Nanobody design against a Spirochaetota chagasin domain protein

The target was the proteinase inhibitor I42 chagasin domain-containing protein from unclassified Spirochaetota, or possibly one domain of it: MEKTDAIQLKGMTNVTAAIGDEFVYSGVVHGSVGFTMSYQFDGDPAIEMTGETLEYFHPEKMKAGMKGADEATLTWKFKAVAAGKVTVHFIKEYRFKEESRETIKIIVK

The starting binder was a nanobody, numbered sequentially along its chain rather than by an antibody scheme: DVQLVESGGGLVQAGGSLRVSCAASGRTYSIAYMGWFRQAPGKEREFVAAISLNGDSTYYADSVKGRFTISRDSAKNTVYLQMNSLKPEDTAVYYCAASHRYALYAYDNERFYEYWGQGTQVTVSS

In silico complex, binder last:
């Protein structure tokens, strides 16, 4: 793993951070077949989303218009902007029905 | 826990303009999307426009692109839909909607939105 300032949220349950700290969360999505990912905040206004990237597994097939070629890694970046307690839910869905979620409690000091 | 109140609907001549507003109250910090849908009599409710929490991204149905503009105020609790070059087919009840959830490319699906206003009537006469 490349050394970064960002905290990798995947697999965590509790995180303590400082104002200015950055976070990332990534998951695989395949929108054409209905596999998507969502997130939701609960609690204090302690973090904000600052970036979103989509990296296709096969960008050449996407450019060629191949059906179903849109499998990708979706990455969200967040930043701690205020002290407080916030819970983030990352939700995996199939055709807008929840299949699983990962819940992470973040304390920003 | 979120309440949405629309205002600004009315009667306008074709080619005219109208601005509708939606004020959100309650647990507004965690709102990820706000948007507008509309429903004409006898038709299904359809997507009009949406704006993301960060204010950088706006989305429009093809039928309104270039004519309608969605925006937020600096407090980010009120969303506006500026409707220009109005046509009789724009006649509908306009509903404000909001979701705490954020998902890529889900902005035009009404099932994604958790909270809905009561609607405001827009009538465009020819």
């Amino acid at each position: 793993m490349e050394k970064t300032d960002a905290i990798q949220l995947k697999g965590m349950t509790n995180v303590t951070a400082a104002i200015g700290d950055e976070f990332v969360y990534s998951g695989v999505v395949h929108g054409s077949v209905g596999f998507t990912m969502s997130y939701q905040f609960d609690g204090d206004p302690a973090i904000e989303m600052t970036g979103e990237t989509l990296e296709y597994f096969h960008p050449e097939k996407m450019k060629a218009g191949m059906k179903g070629a849109d499998e990708a890694t979706l990455t969200w970046k967040f930043k701690a902007v205020a002290a407080g307690k916030v819970t983030v839910h990352f939700i995996k869905e199939y055709r807008f029905k929840e299949e699983s979620r990962e819940t992470i409690k973040i304390i920003v000091k | 826990d979120v309440q949405l109140v629309e205002s600004g609907g009315g009667l306008v001549q074709a080619g005219g303009s109208l601005r509708v507003s939606c004020a959100a109250s309650g647990r507004t910090y965690s709102i990820a999307y706000m948007g507008w849908f509309r429903q004409a009599p006898g038709k299904e409710r359809e997507f009009v426009a949406a704006i993301s929490l960060n204010g950088d991204s706006t989305y429009y149905a093809d039928s309104v692109k270039g004519r309608f503009t969605i925006s937020r105020d600096s407090a980010k609790n009120t969303v506006y839909l500026q409707m220009n070059s109005l046509k009789p087919e724009d006649t509908a009840v306009y509903y404000c909607a909001a979701s705490h959830r954020y998902a890529l490319y889900a902005y035009d699906n009404e099932r994604f939105y958790e909270y809905w206003g009561q609607g405001t009537q827009v009538t465009v006469s020819s």

All structures and all gains or losses in binding were computed, and none was checked by experiment.

The first variant made the replacement Y29G in the binder's CDR1. Y29 lay against the target's F41, D44 and P45 and hydrogen-bonded to the backbone of I47. Removing it was expected to hurt binding. Glycine made no lasting contact, the binder shifted, and its S30 left the target's F41, which suggested that the tyrosine helped hold the loop in place.

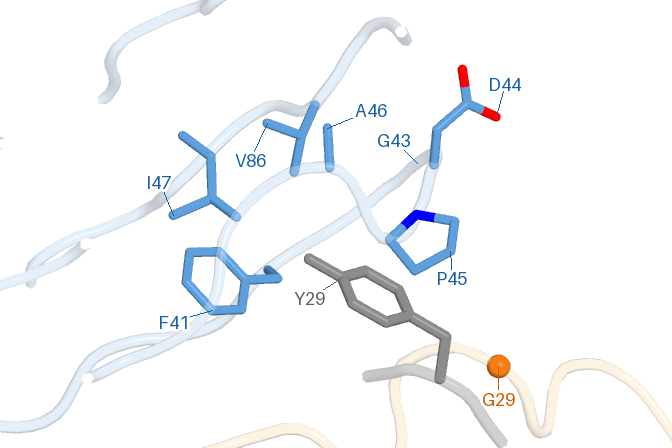
Y29G near the target's F41, D44, P45 and I47, with the old side chain gray, the new one orange and target residues blue. Here and below, any dashes link polar atoms that lie close in one sampled model; the discussion ignores those that don't recur across predictions.

Y29N was then paired with H100S in CDR3, where the histidine rested on the target's Q40. Together they were expected to hurt considerably. S100 hydrogen-bonded to Q40, but N29 found no stable partner and S30 again left F41. Asparagine probably could not cover the surface the ring had, although the serine may have shared the blame.

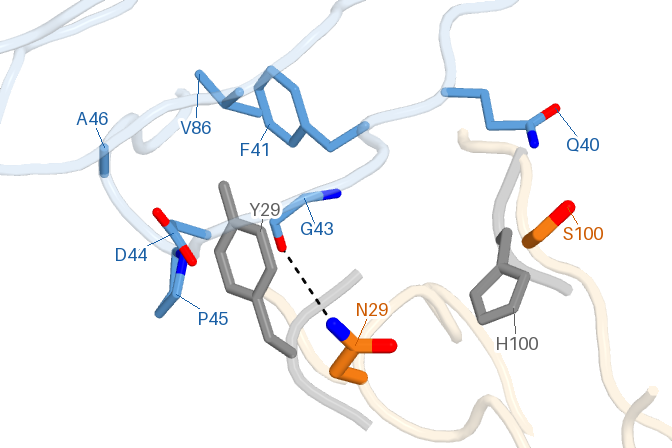
Y29N and H100S with the target's Q40, F41, D44 and P45.

Y29A put a methyl group in place of the ring that met the target's F41, D44 and P45. This was expected to hurt. The binder's L104 picked up the target's E52, but alanine, apparently too short, held nothing steadily.

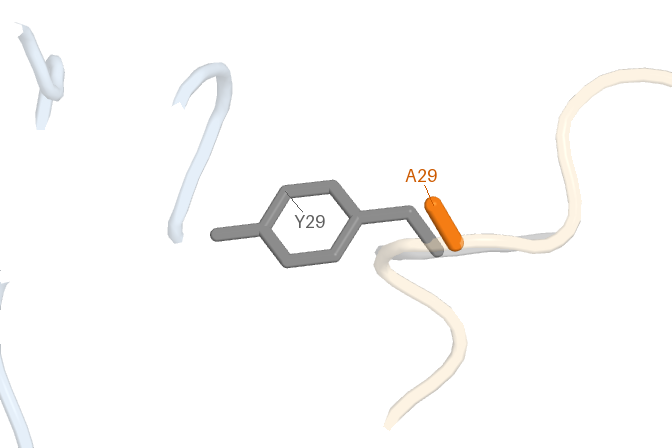
Y29A, with the old binder overlaid on the new pose and no target residue near enough to draw.

The next variant combined R101K and Y102F in CDR3. The binder's R101 touched the target's Q40 and formed a salt bridge with E93. Y102 paired backbone to backbone with the target's Y39, nestled among Y39, M49, E52 and W76, and hydrogen-bonded to E52. The pair was expected to hurt greatly, and no reliable binding arrangement emerged. Arginine's broad charged group or tyrosine's hydroxyl may have been needed, but the two were not separated.

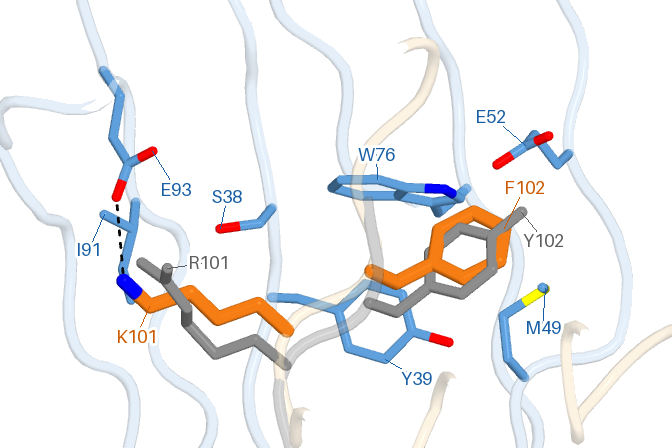
R101K and Y102F with the target's S38, Y39, M49, E52, W76 and E93.

Y29H offered a smaller ring where tyrosine spanned the target's F41 to I47. It was expected to hurt. Histidine kept P45 and hydrogen-bonded to the backbone of G43, but gave up F41, D44 and I47, and the binder's S30 lost F41 too. A ring alone seemed insufficient without tyrosine's reach.

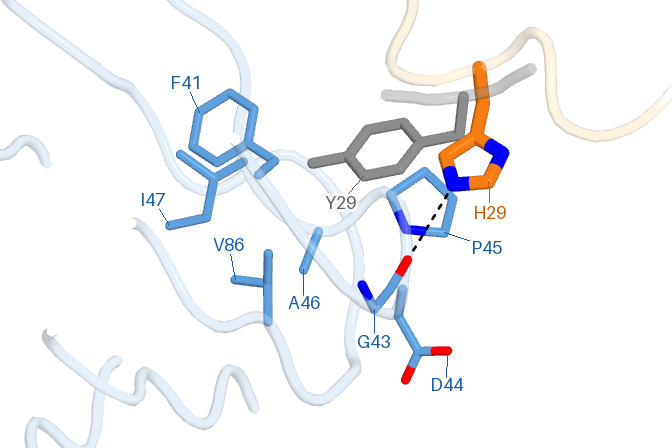
Y29H with the target's F41, G43, P45 and I47.

Y29P and R101A together replaced the tyrosine on the target's F41 and P45 and the arginine paired with E93. They were expected to hurt badly. The complex could not be modelled with confidence, plausibly because both CDR1 and CDR3 had lost an attachment point.

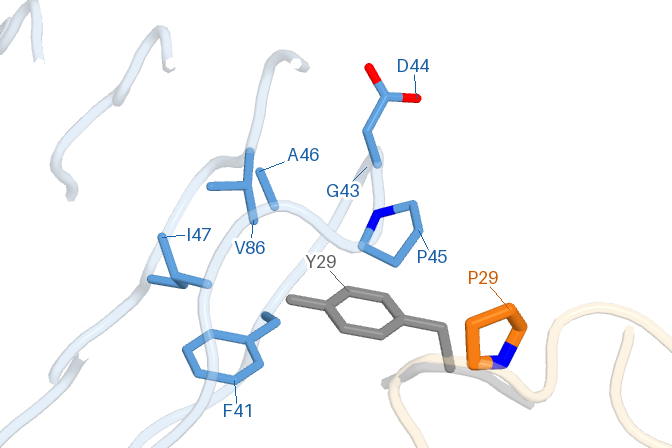
Y29P, overlaid on the earlier design's pose, with the target's F41, D44, P45 and I47.

S30R lengthened a CDR1 residue that sat against the target's F41. The replacement was expected to hurt. Arginine formed a salt bridge with D42, but the binder's Y29 lost F41 and its hydrogen bond to I47. The new charge pair probably did not repay that disturbance.

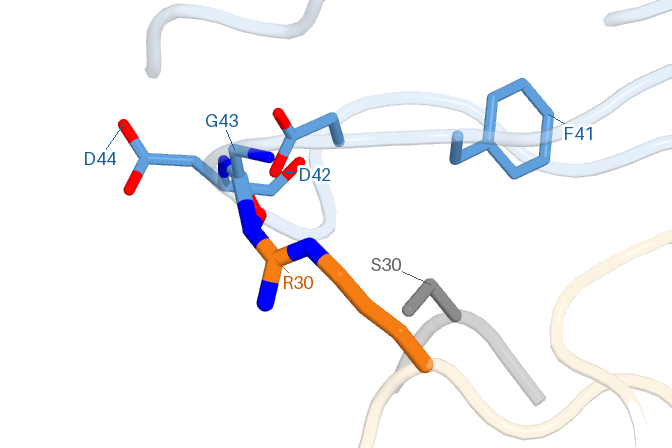
S30R with the target's F41, D42 and D44.

In CDR3, Y105V replaced a tyrosine that only grazed the target's L54 and Y56. This variant was expected to hurt. Valine merely brushed the target's T36, and such faint contacts did little to explain the result.

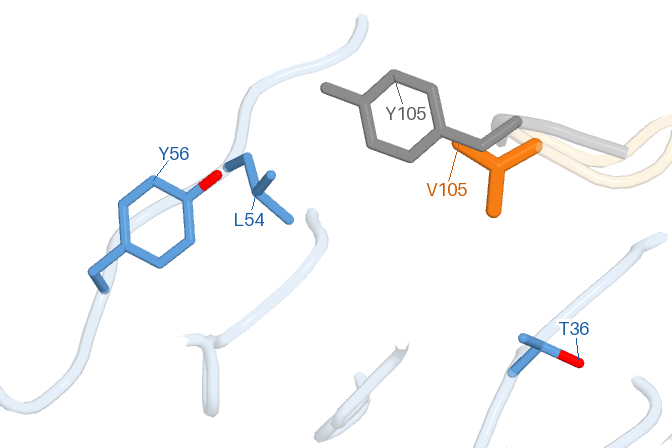
Y105V with the target's T36, L54 and Y56.

Y29V placed a branched hydrophobic residue where tyrosine met the target's F41, D44, P45 and I47. It was expected to hurt severely. No trustworthy placement was found, so the size of the loss had no clear explanation, though valine lacks both tyrosine's length and its hydroxyl.

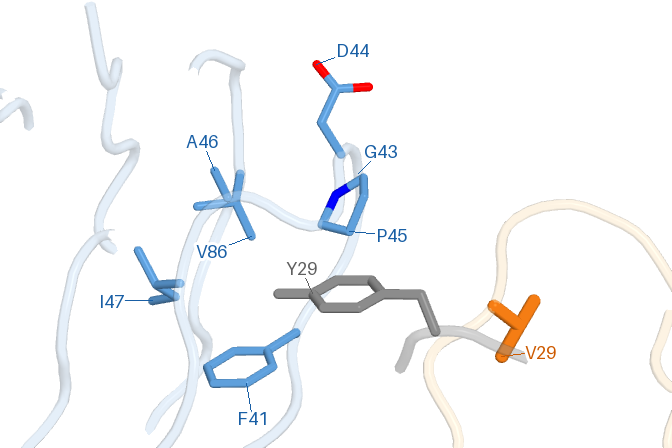
Y29V, overlaid on the earlier design's pose, with the target's F41, D44, P45 and I47.

A103Q and Y105F changed the CDR3 alanine on the target's S38 and the tyrosine at the edge of L54 and Y56. They were expected to help, and both entered the best design so far, the first changes to be kept. Q103 retained S38 and hydrogen-bonded to T36, F105 settled onto the target's L54, and L104 gained E52. An amide plausibly suited those hydroxyl-bearing residues and a less polar ring suited leucine, but neither could be credited alone.

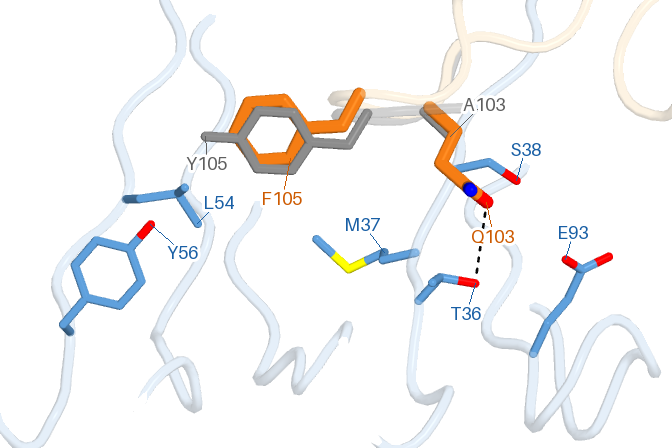
A103Q and Y105F with the target's T36, S38, L54 and Y56.

R101L removed the binder's arginine, which now lay on the target's S38 and I91 and paired with E93, close to the target's own positively charged R101. Leucine was expected to hurt. It touched only S38, while the binder's Q103 traded its hydrogen bond to T36 for bonds to S38 and E93. The salt bridge and the reach to I91 were apparently worth more than relief from the like charge.

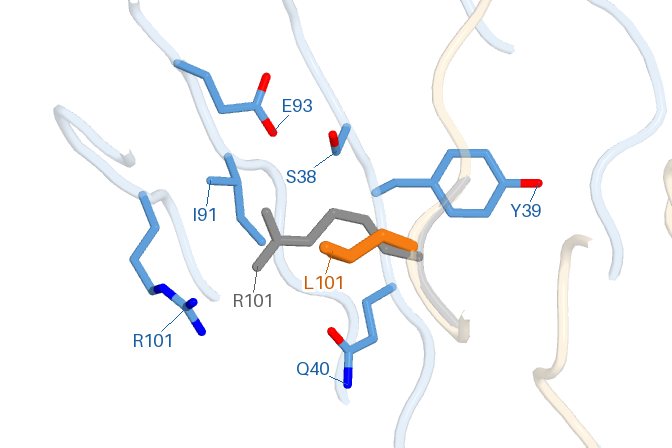
R101L in the binder, with the target's S38, I91, E93 and R101.

Q103V replaced the glutamine that covered the target's T36 and S38 and hydrogen-bonded to T36. It was expected to hurt. Valine kept only S38, although the binder's F112 reached the target's F96. A nonpolar branched side chain may have been a poor match for this polar patch.

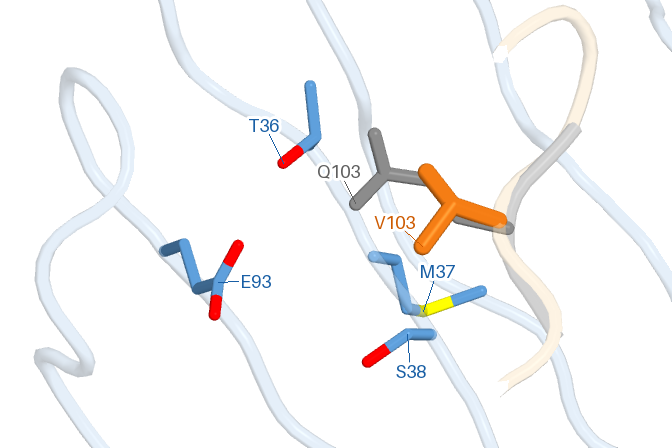
Q103V with the target's T36, S38 and E93.

Q103L and F105I put aliphatic side chains in place of the glutamine on the target's T36 and S38 and the ring on its L54. This combination was expected to hurt a great deal. It gave no dependable model of the complex, though the loss echoed the earlier valines at both positions.

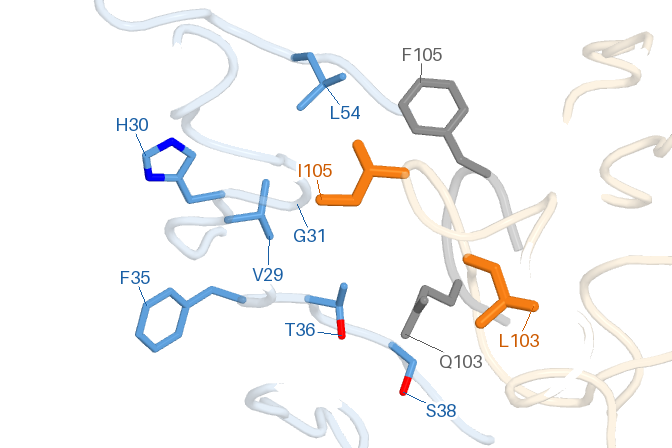
Q103L and F105I with the target's V29, T36, S38 and L54.

H100Y and Y102T changed the histidine on the target's Q40 and the tyrosine among Y39, M49, E52 and W76. These were expected to hurt markedly. Y100 added I91, but T102 retained only Y39, with a backbone hydrogen bond to S38 instead. The binder moved, gaining contacts through Q103 and F105 while its S30 left F41 and its R101 left I91. Losing the ring at 102 was the likelier cause, though it was not tested alone.

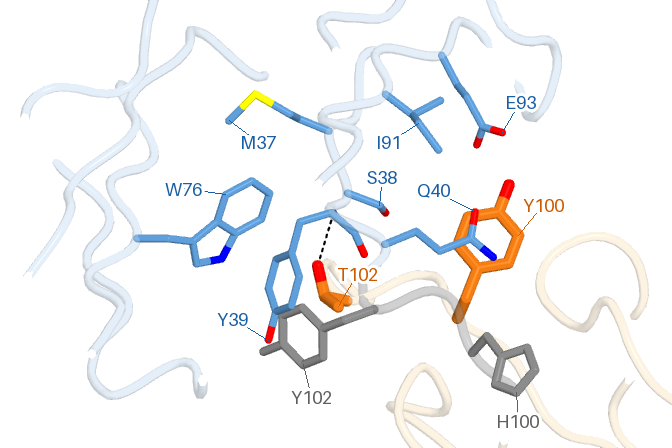
H100Y and Y102T with the target's S38, Y39, Q40, W76 and I91.

R27G and L104I replaced the CDR1 arginine paired with the target's D42 and the CDR3 leucine on its E52 and L54. The variant was expected to hurt. G27 held nothing, and I104 contacted the target's L54 and L74. The binder's F105 moved from L54 to T36, and A106 reached F96. The missing salt bridge was a plausible cause, but the replacements were not separated.

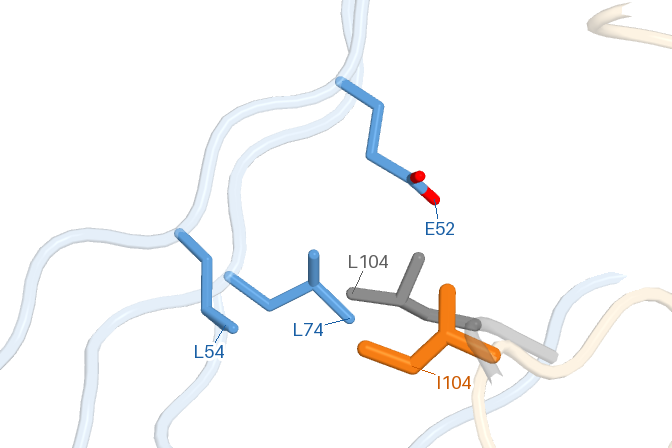
L104I with the target's E52, L54 and L74.

In CDR2, N54P replaced an asparagine that hydrogen-bonded to the target's Y39 and leaned on M49. Proline was expected to help and was kept in the best design so far. It held M49 but lost the hydrogen bond. The binder's R101 gained a bond to S38, while Q103 lost its bond to T36. The contacts gave no clear reason, though a rigid nonpolar ring may have steadied the loop against methionine.

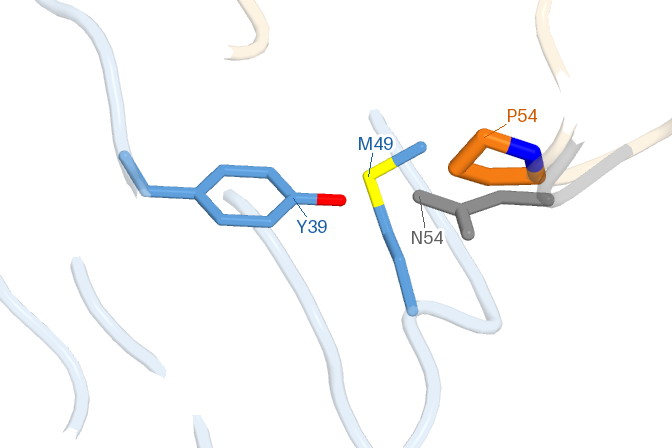
N54P with the target's Y39 and M49.

Y29V was tried again on this background, where tyrosine still met the target's F41, D44, P45 and I47. Once more it was expected to hurt, though less drastically. Valine retained only P45. The binder's Q103 bonded to T36 and E93 and N109 touched F96, while its R101 lost the bond to S38. Gains in CDR3 apparently could not make up for the tyrosine.

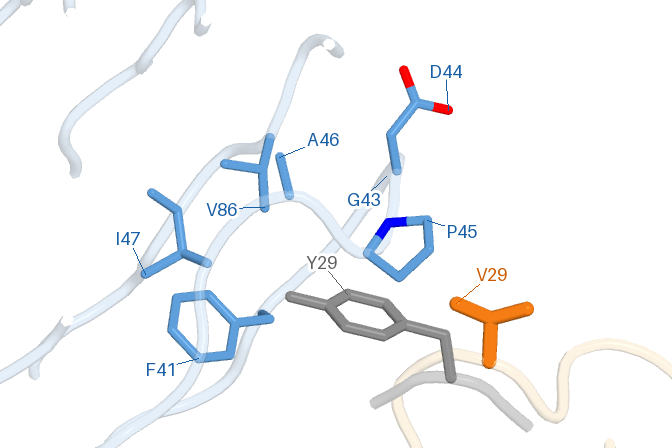
Y29V with the target's F41, D44, P45 and I47.

G55L added a side chain at a CDR2 position that had no consistent contact with the target. It was expected to help, and the best design so far took it on. Leucine lay against the target's M49, probably burying more of that hydrophobic side chain beside the binder's P54.

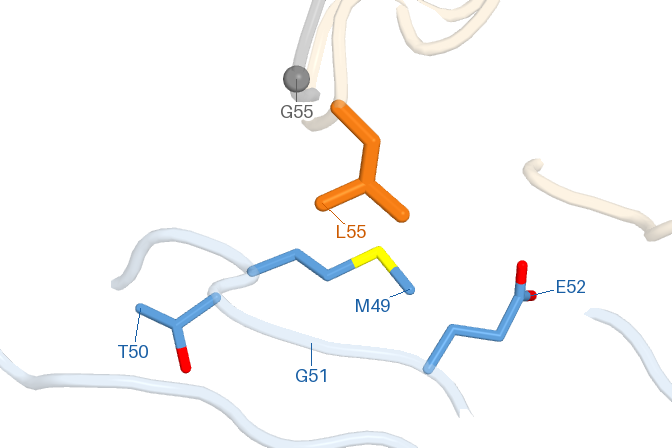
G55L with the target's M49, T50 and G51.

Q103S and L104I replaced the glutamine, then on the target's S38 and again bonded to T36, and the leucine on its E52 and L54. The pair was expected to help, and both were kept. S103 only skimmed M37 and S38, I104 contacted E52 and L74, and the binder's A106 gained F96. A small polar residue may have let the loop settle while isoleucine reached L74, but their shares were unknown. The result made R27G the stronger suspect in the earlier pairing with L104I.

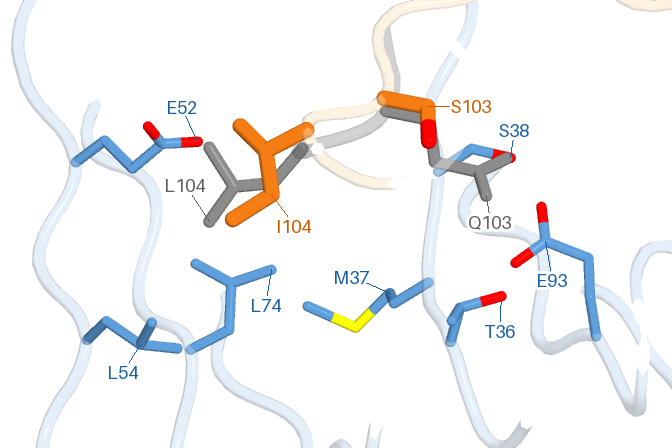
Q103S and L104I with the target's M37, S38, E52 and L74.

That variant was the best overall. It carried N54P, G55L, Q103S, L104I and Y105F, had a confidently modelled interface, and was predicted to bind far better than the starting nanobody: DVQLVESGGGLVQAGGSLRVSCAASGRTYSIAYMGWFRQAPGKEREFVAAISLPLDSTYYADSVKGRFTISRDSAKNTVYLQMNSLKPEDTAVYYCAASHRYSIFAYDNERFYEYWGQGTQVTVSS

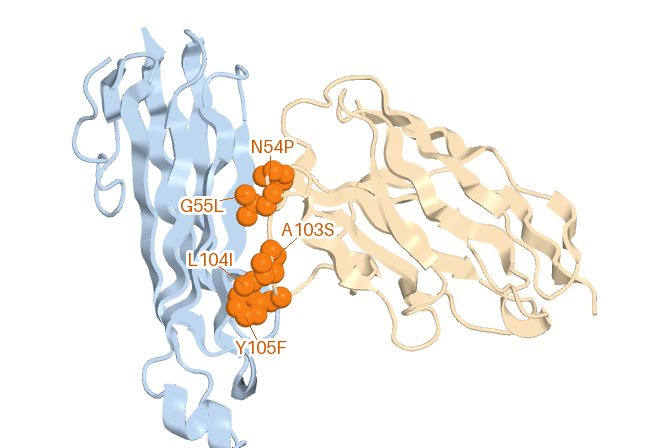
The final complex, with the target pale blue, the binder pale orange and side chains that differ from the start as orange spheres.

The predictions favored a binder with tyrosine at 29, covering the target's F41, D44 and P45 and bonding to I47, and arginine at 101, paired with E93. They also supported keeping Y102 against the target's Y39, M49, E52 and W76, R27 at D42 and H100 at Q40, although these were only changed in pairs. Around that core they favored nonpolar side chains at binder positions 54 and 55 on the target's M49, serine at 103, isoleucine at 104 toward L74, and an aromatic ring at 105, which ended up on the target's V29, G31 and T36. They argued against smaller residues at 29, arginine at 30, loss of the positive charge at 101, and branched aliphatic residues at 103 or 105.